The starting design was an antibody Fv modelled against a fibronectin type-III domain of human protogenin.

Target sequence: APKSPELHLEPLNCTTISVRWQQDVEDTAAIQGYKLYYKEEGQQENGPIFLDTKDLLYTLSGLDPRRKYHVRLLAYNNIDDGYQADQTVSTPGCVSVRDR

Starting design: VH: EVQLVESGGGLVQPGGSLRLSCAASGFVFGHFSMNWVRQAPGKGLEWVGEIRSKNTGGTTHYAESVKGRFTISRDDSKNSLYLQMNSLKTEDTAVYYCARAYGLYPTSGGSAYSLDPWGQGTTVTVSS VL: DIVMTQTPLSLSVTPGQPASISCKSSQSFSEKYASFYLNWVLQKPGQSPQRLIYEISKRASGVPDRFSGSGSGTDFTLKISRVEAEDVGVYYCMQGLGPVTFGQGTKLEIK

A model of the two together, with the target as the first chain:
Amino acid sequence: APKSPELHLEPLNCTTISVRWQQDVEDTAAIQGYKLYYKEEGQQENGPIFLDTKDLLYTLSGLDPRRKYHVRLLAYNNIDDGYQADQTVSTPGCVSVRDR
Amino acid sequence: EVQLVESGGGLVQPGGSLRLSCAASGFVFGHFSMNWVRQAPGKGLEWVGEIRSKNTGGTTHYAESVKGRFTISRDDSKNSLYLQMNSLKTEDTAVYYCARAYGLYPTSGGSAYSLDPWGQGTTVTVSS
Amino acid sequence: DIVMTQTPLSLSVTPGQPASISCKSSQSFSEKYASFYLNWVLQKPGQSPQRLIYEISKRASGVPDRFSGSGSGTDFTLKISRVEAEDVGVYYCMQGLGPVTFGQGTKLEIK
Repeated sequence: APKSPELHLEPLNCTTISVRWQQDVEDTAAIQGYKLYYKEEGQQENGPIFLDTKDLLYTLSGLDPRRKYHVRLLAYNNIDDGYQADQTVSTPGCVSVRDR
Repeated sequence: EVQLVESGGGLVQPGGSLRLSCAASGFVFGHFSMNWVRQAPGKGLEWVGEIRSKNTGGTTHYAESVKGRFTISRDDSKNSLYLQMNSLKTEDTAVYYCARAYGLYPTSGGSAYSLDPWGQGTTVTVSS
Repeated sequence: DIVMTQTPLSLSVTPGQPASISCKSSQSFSEKYASFYLNWVLQKPGQSPQRLIYEISKRASGVPDRFSGSGSGTDFTLKISRVEAEDVGVYYCMQGLGPVTFGQGTKLEIK
């Protein structure tokens, strides 16, 4: 099974999370793509969002401010799903930057 | 418990209009794409269209048989999905189901990994 | 659009006997992730459709293990190892690659 991706989450604004990852180079020749799952803390998960082997970035938009989100990502091949990576990040509030 | 409940069906003449609603509960409605699927009397299932969540672009896609006549919309604050049907034809007679979509293929309109759950359906009859 | 063709369209089975339903797509699902969008949906008499099988062979929650799905390429199969009275209904294959299309349905009845 493919190794877990190195997964990095970063909120870009109050409604948007950047999802970036790297896969072990020795795995990349065998994988067929990635499966991305996401949920708000305590809520039902959505997915998979099927991503291509060339994808290393996905932008989750239209989220709610001040919410904690879980993102799972795994590579898969024609036999099975690989090991997942799971990370958590919170969206910030949409307040004015002059208040910081 | 996750529930979807359709309403708004009825009898309408050809050329008429009707608006269907689907009330959702038990999940974060705004995070999921939603679909309409219909079933003519004694016939199989026919996909009508989708509206994606904001997370995945918020776009709508329609079956060719309804494009230009039907409009799908949603109100995430009310956990509600809508189907506005205009210029109705007798062949639009069917039970209309709403269904929650899991997953998608981002570059393909009308995609869904699976549909679960389905509502109970609301009947639309288009007849003179 | 991808056309899904089911055979047979009607099936009458003695309780306890196996049943098999075929679904053939107009396009190959040998593409790297297309097969993951293959579902089976059951509509019992007087009820709305419900998810039965997803991702070709994975059973939805609460679905008994007598149901199994298989296939690749253009050919997919749903099998019931021992049909029971509660299995009556119409079975649809569904592809979700996009736009969503369904097979014509297979009506399963008890002999």

Numbering runs sequentially along each chain. Heavy-chain CDR-H3 lay along target N46 to F50, held by backbone hydrogen bonds, while heavy-chain Y113 and light-chain Y33, F36 and Y37 gathered around target F50. CDR-H1 met the target loop from Q43 to N46, and CDR-H2 reached target Y38, S61 and G62. All structures and binding outcomes here were computed, not measured.

Step 1 mutated heavy-chain Y to I at position 113 and light-chain E to H at position 55. The variant was predicted to bind far less tightly than the baseline, the best design so far. The tyrosine had rested against target P48 and F50, and the glutamate had formed a salt bridge with target K35. Either loss could have mattered, but no reliable pose emerged.

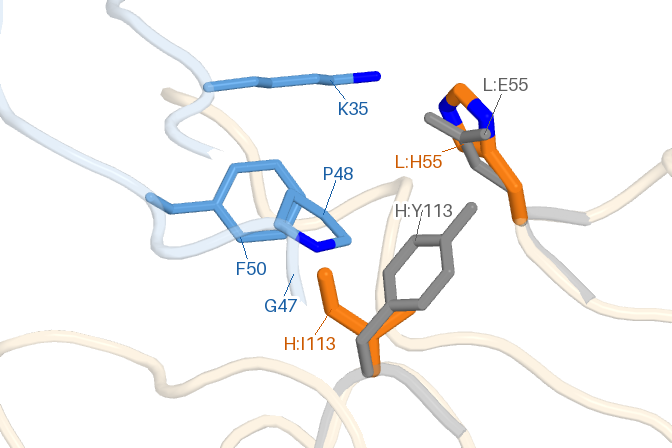
Heavy-chain I113 and light-chain H55 are overlaid on the baseline pose near target K35, P48 and F50, with old side chains gray, new ones orange and target residues blue. Throughout, dashed lines are the polar contacts of just the one model drawn; the text follows the consensus of the predictions, so the two can differ.

In step 2, with light-chain E to S at position 31 and G to S at position 96 in place, predicted binding fell sharply. Neither original residue had touched the target consistently, and the new pose was uncertain, so the contacts did not explain the drop.

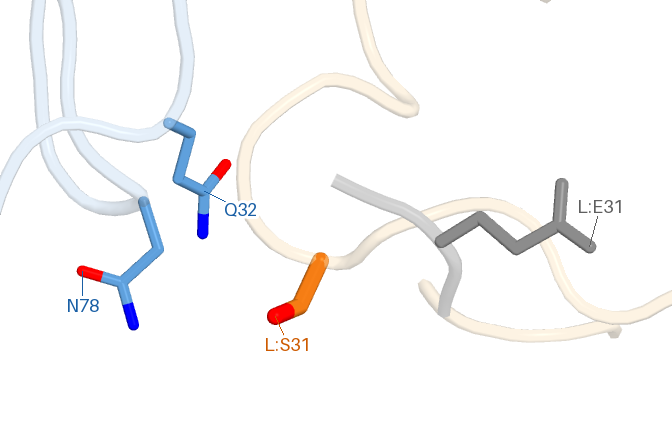
Light-chain S31 is overlaid near target Q32 and N78.

Step 3 introduced heavy-chain F to Y at position 32 and N to G at position 55, which greatly worsened modelled binding. The phenylalanine had lain against target E45 and N46, and the asparagine had hydrogen-bonded to target Y38, S61 and G62. One site gained a hydroxyl and the other lost its side chain, with unresolved effects on the contacts.

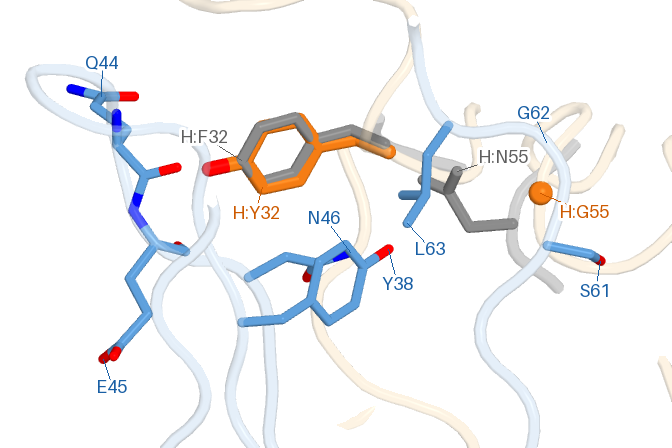
Heavy-chain Y32 and G55 are overlaid near target Y38, E45, N46, S61 and G62.

In step 4, heavy-chain F to Y at position 32 with light-chain K to R at position 32 was predicted to be highly detrimental. The lysine had hydrogen-bonded to the backbone of target Q32. Both mutations were conservative but added bulk, which may have fitted poorly, although the variant could not be placed reliably.

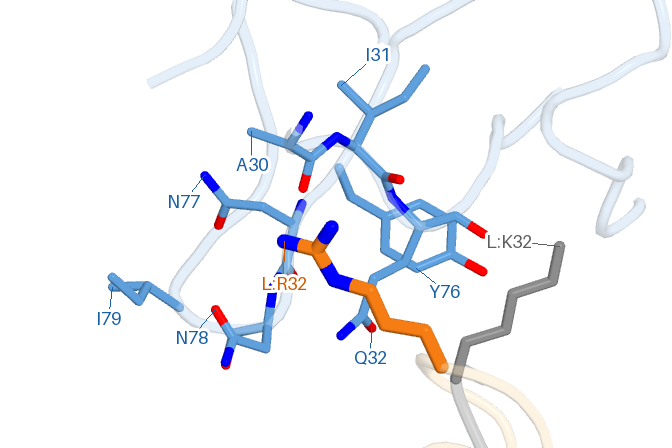
Light-chain R32 is overlaid near target Q32, Y76 and N78.

Step 5 combined heavy-chain F to M at position 32 with light-chain E to A at position 55, giving a much weaker binder by the model's reckoning. Methionine replaced the flat ring beside target E45 and N46 with a flexible chain, and alanine had no charge to pair with target K35. The new contacts were uncertain.

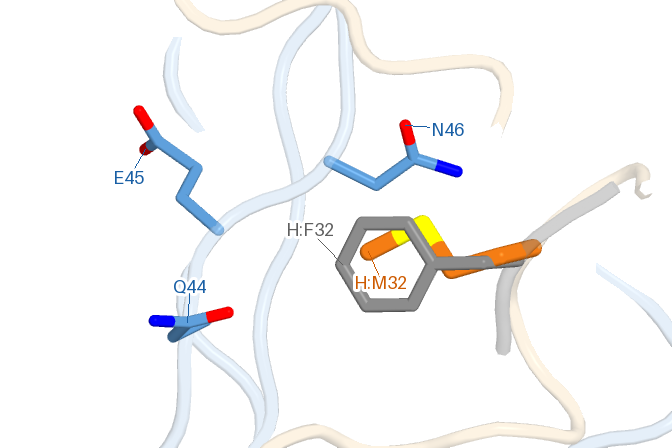
Heavy-chain M32 is overlaid near target Q44, E45 and N46.

The step 6 variant, heavy-chain G to T at position 103 with light-chain Y to W at position 37, was predicted to bind far less tightly. The glycine backbone had hydrogen-bonded to target N46, and the tyrosine had touched target F50. Both replacements were larger, so crowding was plausible, though no dependable pose confirmed it.

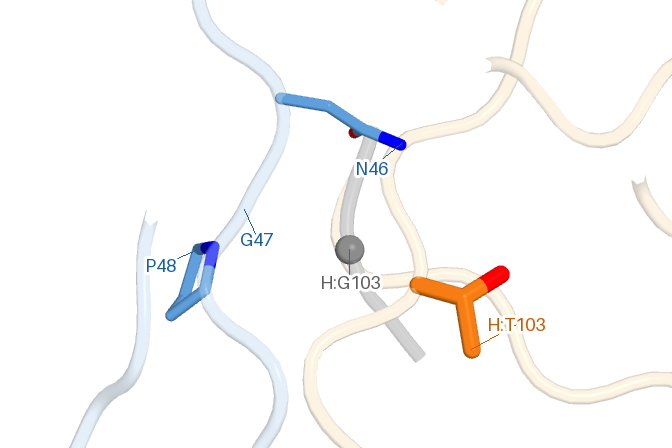
Heavy-chain T103 is overlaid near target N46, G47 and P48.

With heavy-chain H to L at position 31 and F to Y at position 32 in step 7, computed binding dropped steeply. The histidine had leaned on target Y69 while its backbone bonded to target Y38 and N46. Losing its ring, or adding a hydroxyl next door, may have unsettled this patch, where neither new residue could be located with confidence.

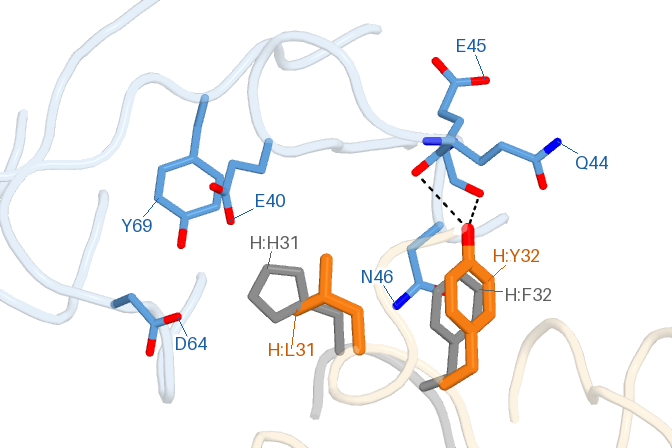
Heavy-chain L31 and Y32 appear with target E45, N46 and Y69.

Step 8 paired heavy-chain N to G at position 55 with light-chain E to S at position 31, which worsened predicted binding. Glycine removed the amide that had bonded to target Y38, whereas the glutamate had no stable contact to lose. With the pose unresolved, the decline could not be assigned to either mutation.

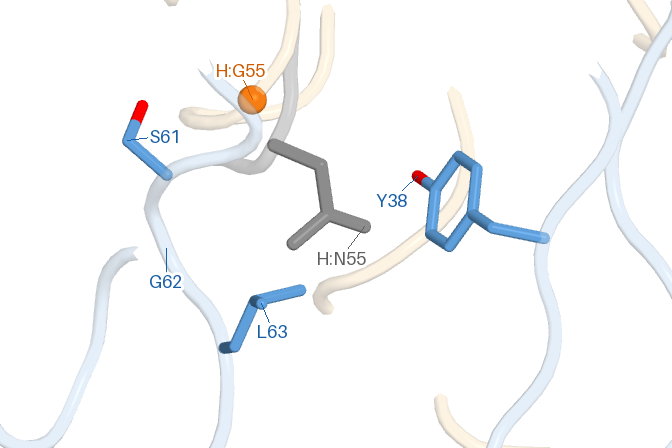
Heavy-chain G55 appears with target Y38, S61 and G62.

In step 9, heavy-chain Y to R at position 102 with Y to K at position 113 was expected to be very harmful to binding. The first tyrosine had only grazed target Q44 to G47, while the second had covered target P48 and F50. No clear pose resulted, but two flexible cations were probably poor substitutes for rings near this nonpolar patch.

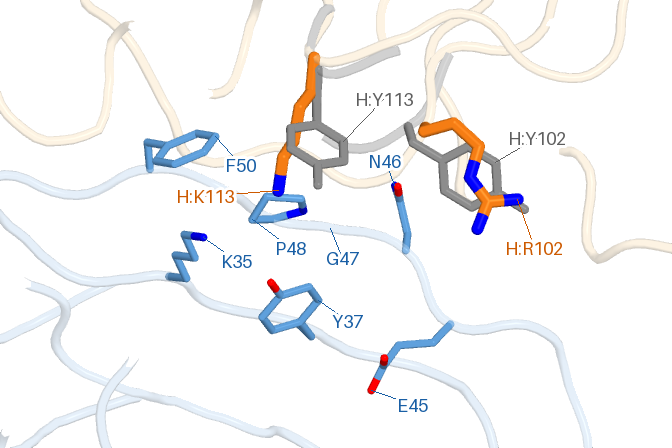
Heavy-chain R102 and K113 are overlaid near target K35, N46, P48 and F50.

Step 10 mutated heavy-chain F to L at position 32 and light-chain Y to A at position 37, and the model rated the variant a far weaker binder. One ring had met target E45 and N46, and the other target F50. The smaller aliphatic side chains presumably offered less packing surface, though their placement was unreliable.

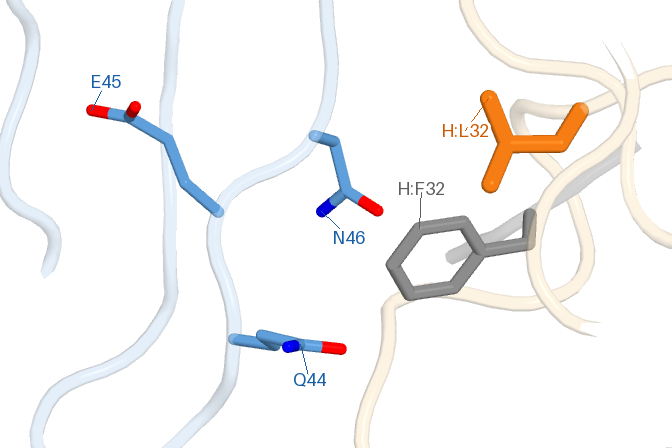
Heavy-chain L32 appears with target Q44, E45 and N46.

The step 11 variant, heavy-chain G to T at position 103 and Y to S at position 113, was computed to bind much less tightly. Branched threonine may have strained the backbone beside target N46, and serine was probably too small to cover target P48 and F50. The pose was too doubtful to check either idea.

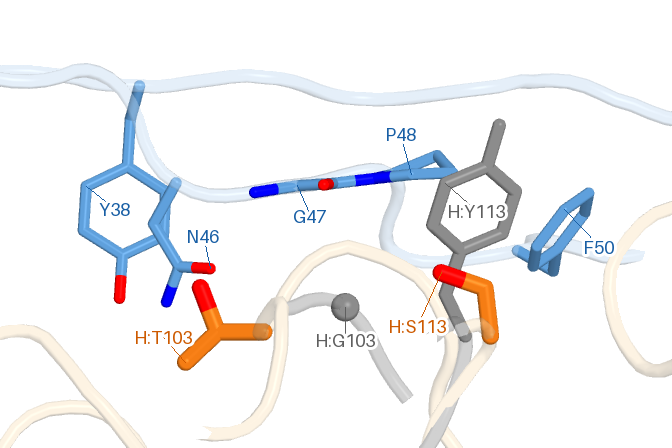
Heavy-chain T103 and S113 are overlaid near target N46, P48 and F50.

With heavy-chain F to T at position 27 and light-chain E to Y at position 55 in step 12, predicted binding fell a long way. The phenylalanine had only brushed target Q44, and the new contacts were undetermined. As with histidine and alanine earlier, tyrosine removed the negative charge facing target K35, a possible shared cause.

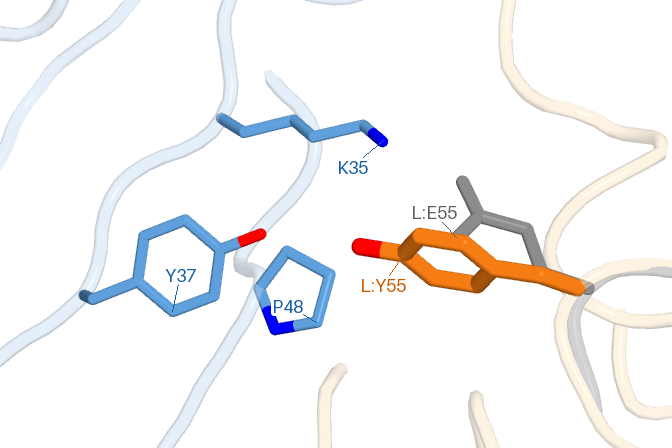
Light-chain Y55 is overlaid near target K35, Y37 and P48.

Step 13 brought heavy-chain F to T at position 32 and S to M at position 53, which weakened modelled binding. Threonine gave up the ring against target E45 and N46, while methionine added bulk where serine had skimmed target Y38. Either might have contributed, and the model settled on no firm pose.

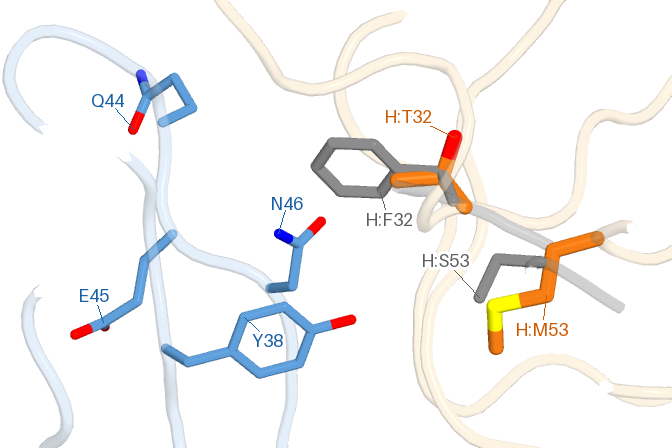
Heavy-chain T32 and M53 appear with target Y38, E45 and N46.

In step 14, light-chain K to Q at position 32 with F to D at position 36 was predicted to be detrimental. Glutamine removed the charge beside target Q32. Aspartate put a carboxylate where a ring had met target F50 and Y76, a likely mismatch, although the new geometry was uncertain.

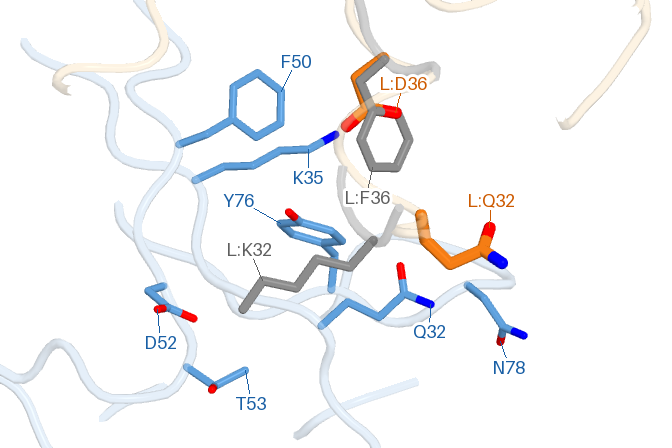
Light-chain Q32 and D36 are overlaid near target Q32, K35, F50 and Y76.

Step 15 joined heavy-chain G to T at position 103 with light-chain F to Y at position 36, making a far weaker binder in the model's estimate. Tyrosine kept the ring that had faced target F50 and Y76 but added a hydroxyl, and no trustworthy pose emerged. The threonine had now fared badly with three different partners, suggesting a preference for glycine beside target N46.

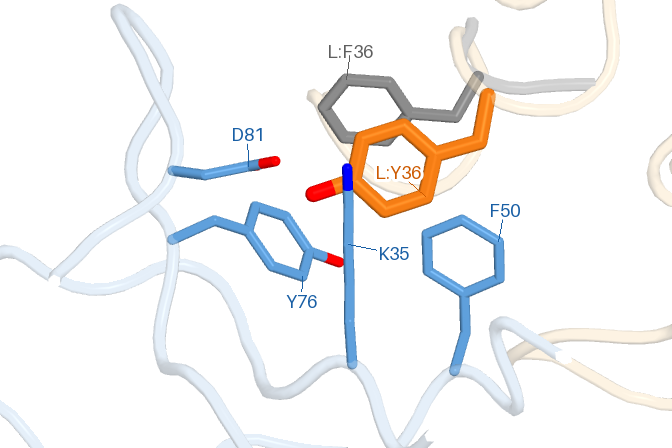
Light-chain Y36 is overlaid near target K35, F50, Y76 and D81.

The step 16 variant carried F to Y at both heavy-chain position 32 and light-chain position 36, and was predicted to bind far less tightly. Its contacts were unresolved, but burying a hydroxyl without a partner could have been costly at either packing site. The starting design remained the baseline.

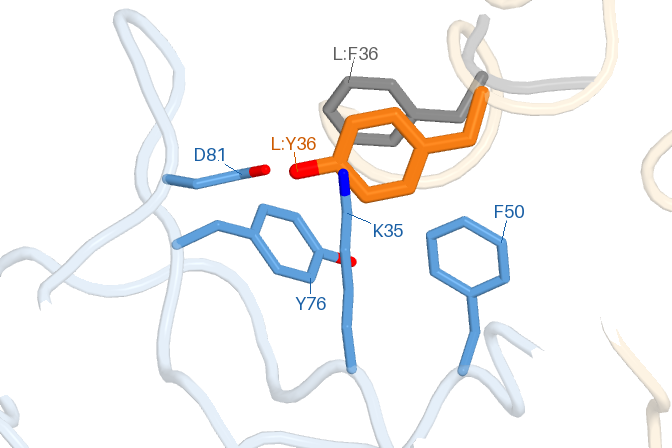
Light-chain Y36 is overlaid beside target K35, F50, Y76 and D81.

With heavy-chain N to G at position 55 and T to F at position 56 in step 17, predicted binding rose sharply. Glycine gave up the contacts with target Y38 and G62 but kept a backbone hydrogen bond to target S61. The threonine had scarcely reached target I49 and Y58, whereas phenylalanine packed against target I49, a contact that heavy-chain P106 lost. Elsewhere, heavy-chain V2 and F27 settled against target Q44, and light-chain K58 gained a salt bridge with target D81.

A large nonpolar ring plausibly suited the target's isoleucine, and glycine may have let the loop bend to present it. The same glycine had appeared in the losing pairs of steps 3 and 8, which pointed toward the phenylalanine or the combination, but neither mutation was tested alone. Both entered the baseline.

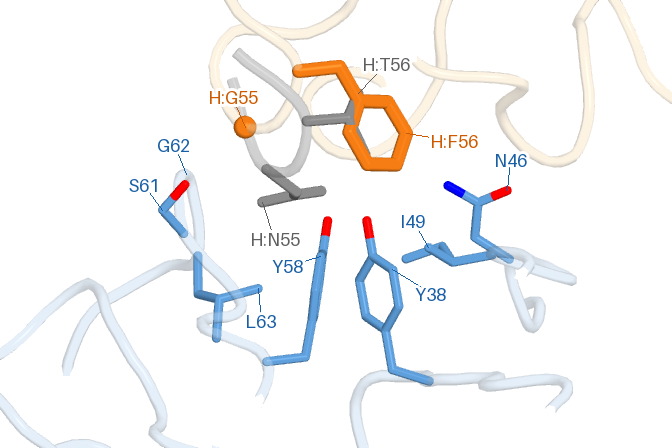
Heavy-chain G55 and F56 appear with target Y38, I49, Y58 and S61.

Step 18 added heavy-chain G to H at position 30 and light-chain S to K at position 35, which improved predicted binding over the new baseline. Where glycine had made no lasting contact, histidine hydrogen-bonded to target D64 and the backbone of target G62. Light-chain position 35 had no persistent contact before or after. The histidine's polar ring offered the more direct explanation, though its effect was not isolated. Both mutations were kept.

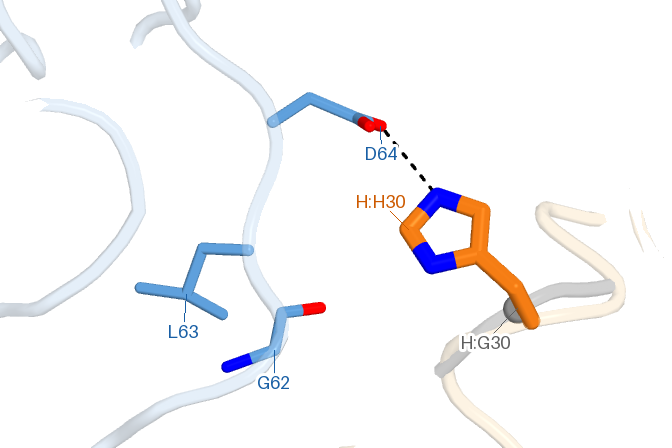
Heavy-chain H30 appears with target G62, L63 and D64.

The step 18 variant ranked highest overall, carrying heavy-chain H30, G55 and F56 and light-chain K35. Its interface was modelled with confidence, and its predicted binding far exceeded that of the start.

Final design: VH: EVQLVESGGGLVQPGGSLRLSCAASGFVFHHFSMNWVRQAPGKGLEWVGEIRSKGFGGTTHYAESVKGRFTISRDDSKNSLYLQMNSLKTEDTAVYYCARAYGLYPTSGGSAYSLDPWGQGTTVTVSS VL: DIVMTQTPLSLSVTPGQPASISCKSSQSFSEKYAKFYLNWVLQKPGQSPQRLIYEISKRASGVPDRFSGSGSGTDFTLKISRVEAEDVGVYYCMQGLGPVTFGQGTKLEIK

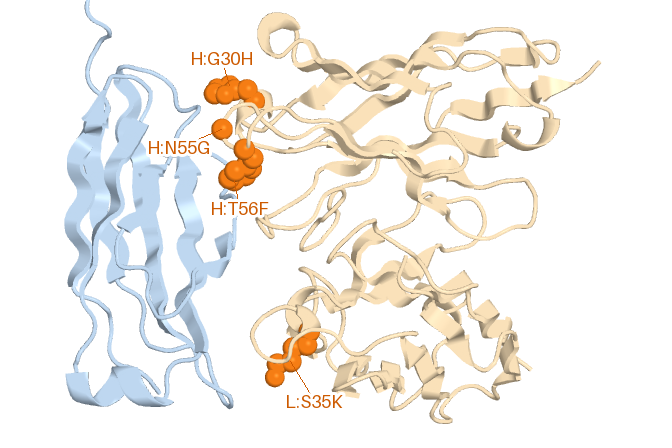
The final complex is shown with the target pale blue, the binder pale orange and side chains that differ from the start as orange spheres.

For this target, the predictions favored an aromatic cluster around target F50, supplied by heavy-chain Y113 and light-chain Y33, F36 and Y37, alongside backbone hydrogen bonds from heavy-chain G103 and L104 to target N46 and P48. They favored keeping heavy-chain H31 against target Y38 and Y69, heavy-chain F32 against target Q44 to N46, and an acid at light-chain position 55 opposite target K35. The top variant also offered a glycine and a large nonpolar ring at heavy-chain positions 55 and 56, reaching target S61 and I49, and a hydrogen-bonding side chain at heavy-chain position 30 for target G62 and D64.

The predictions disfavored variants that shrank, charged or enlarged the rings tested around target F50, put threonine at heavy-chain position 103, removed the acid facing target K35, or replaced heavy-chain F32, even with tyrosine. Because every step carried two mutations, each preference at a single position remained an inference.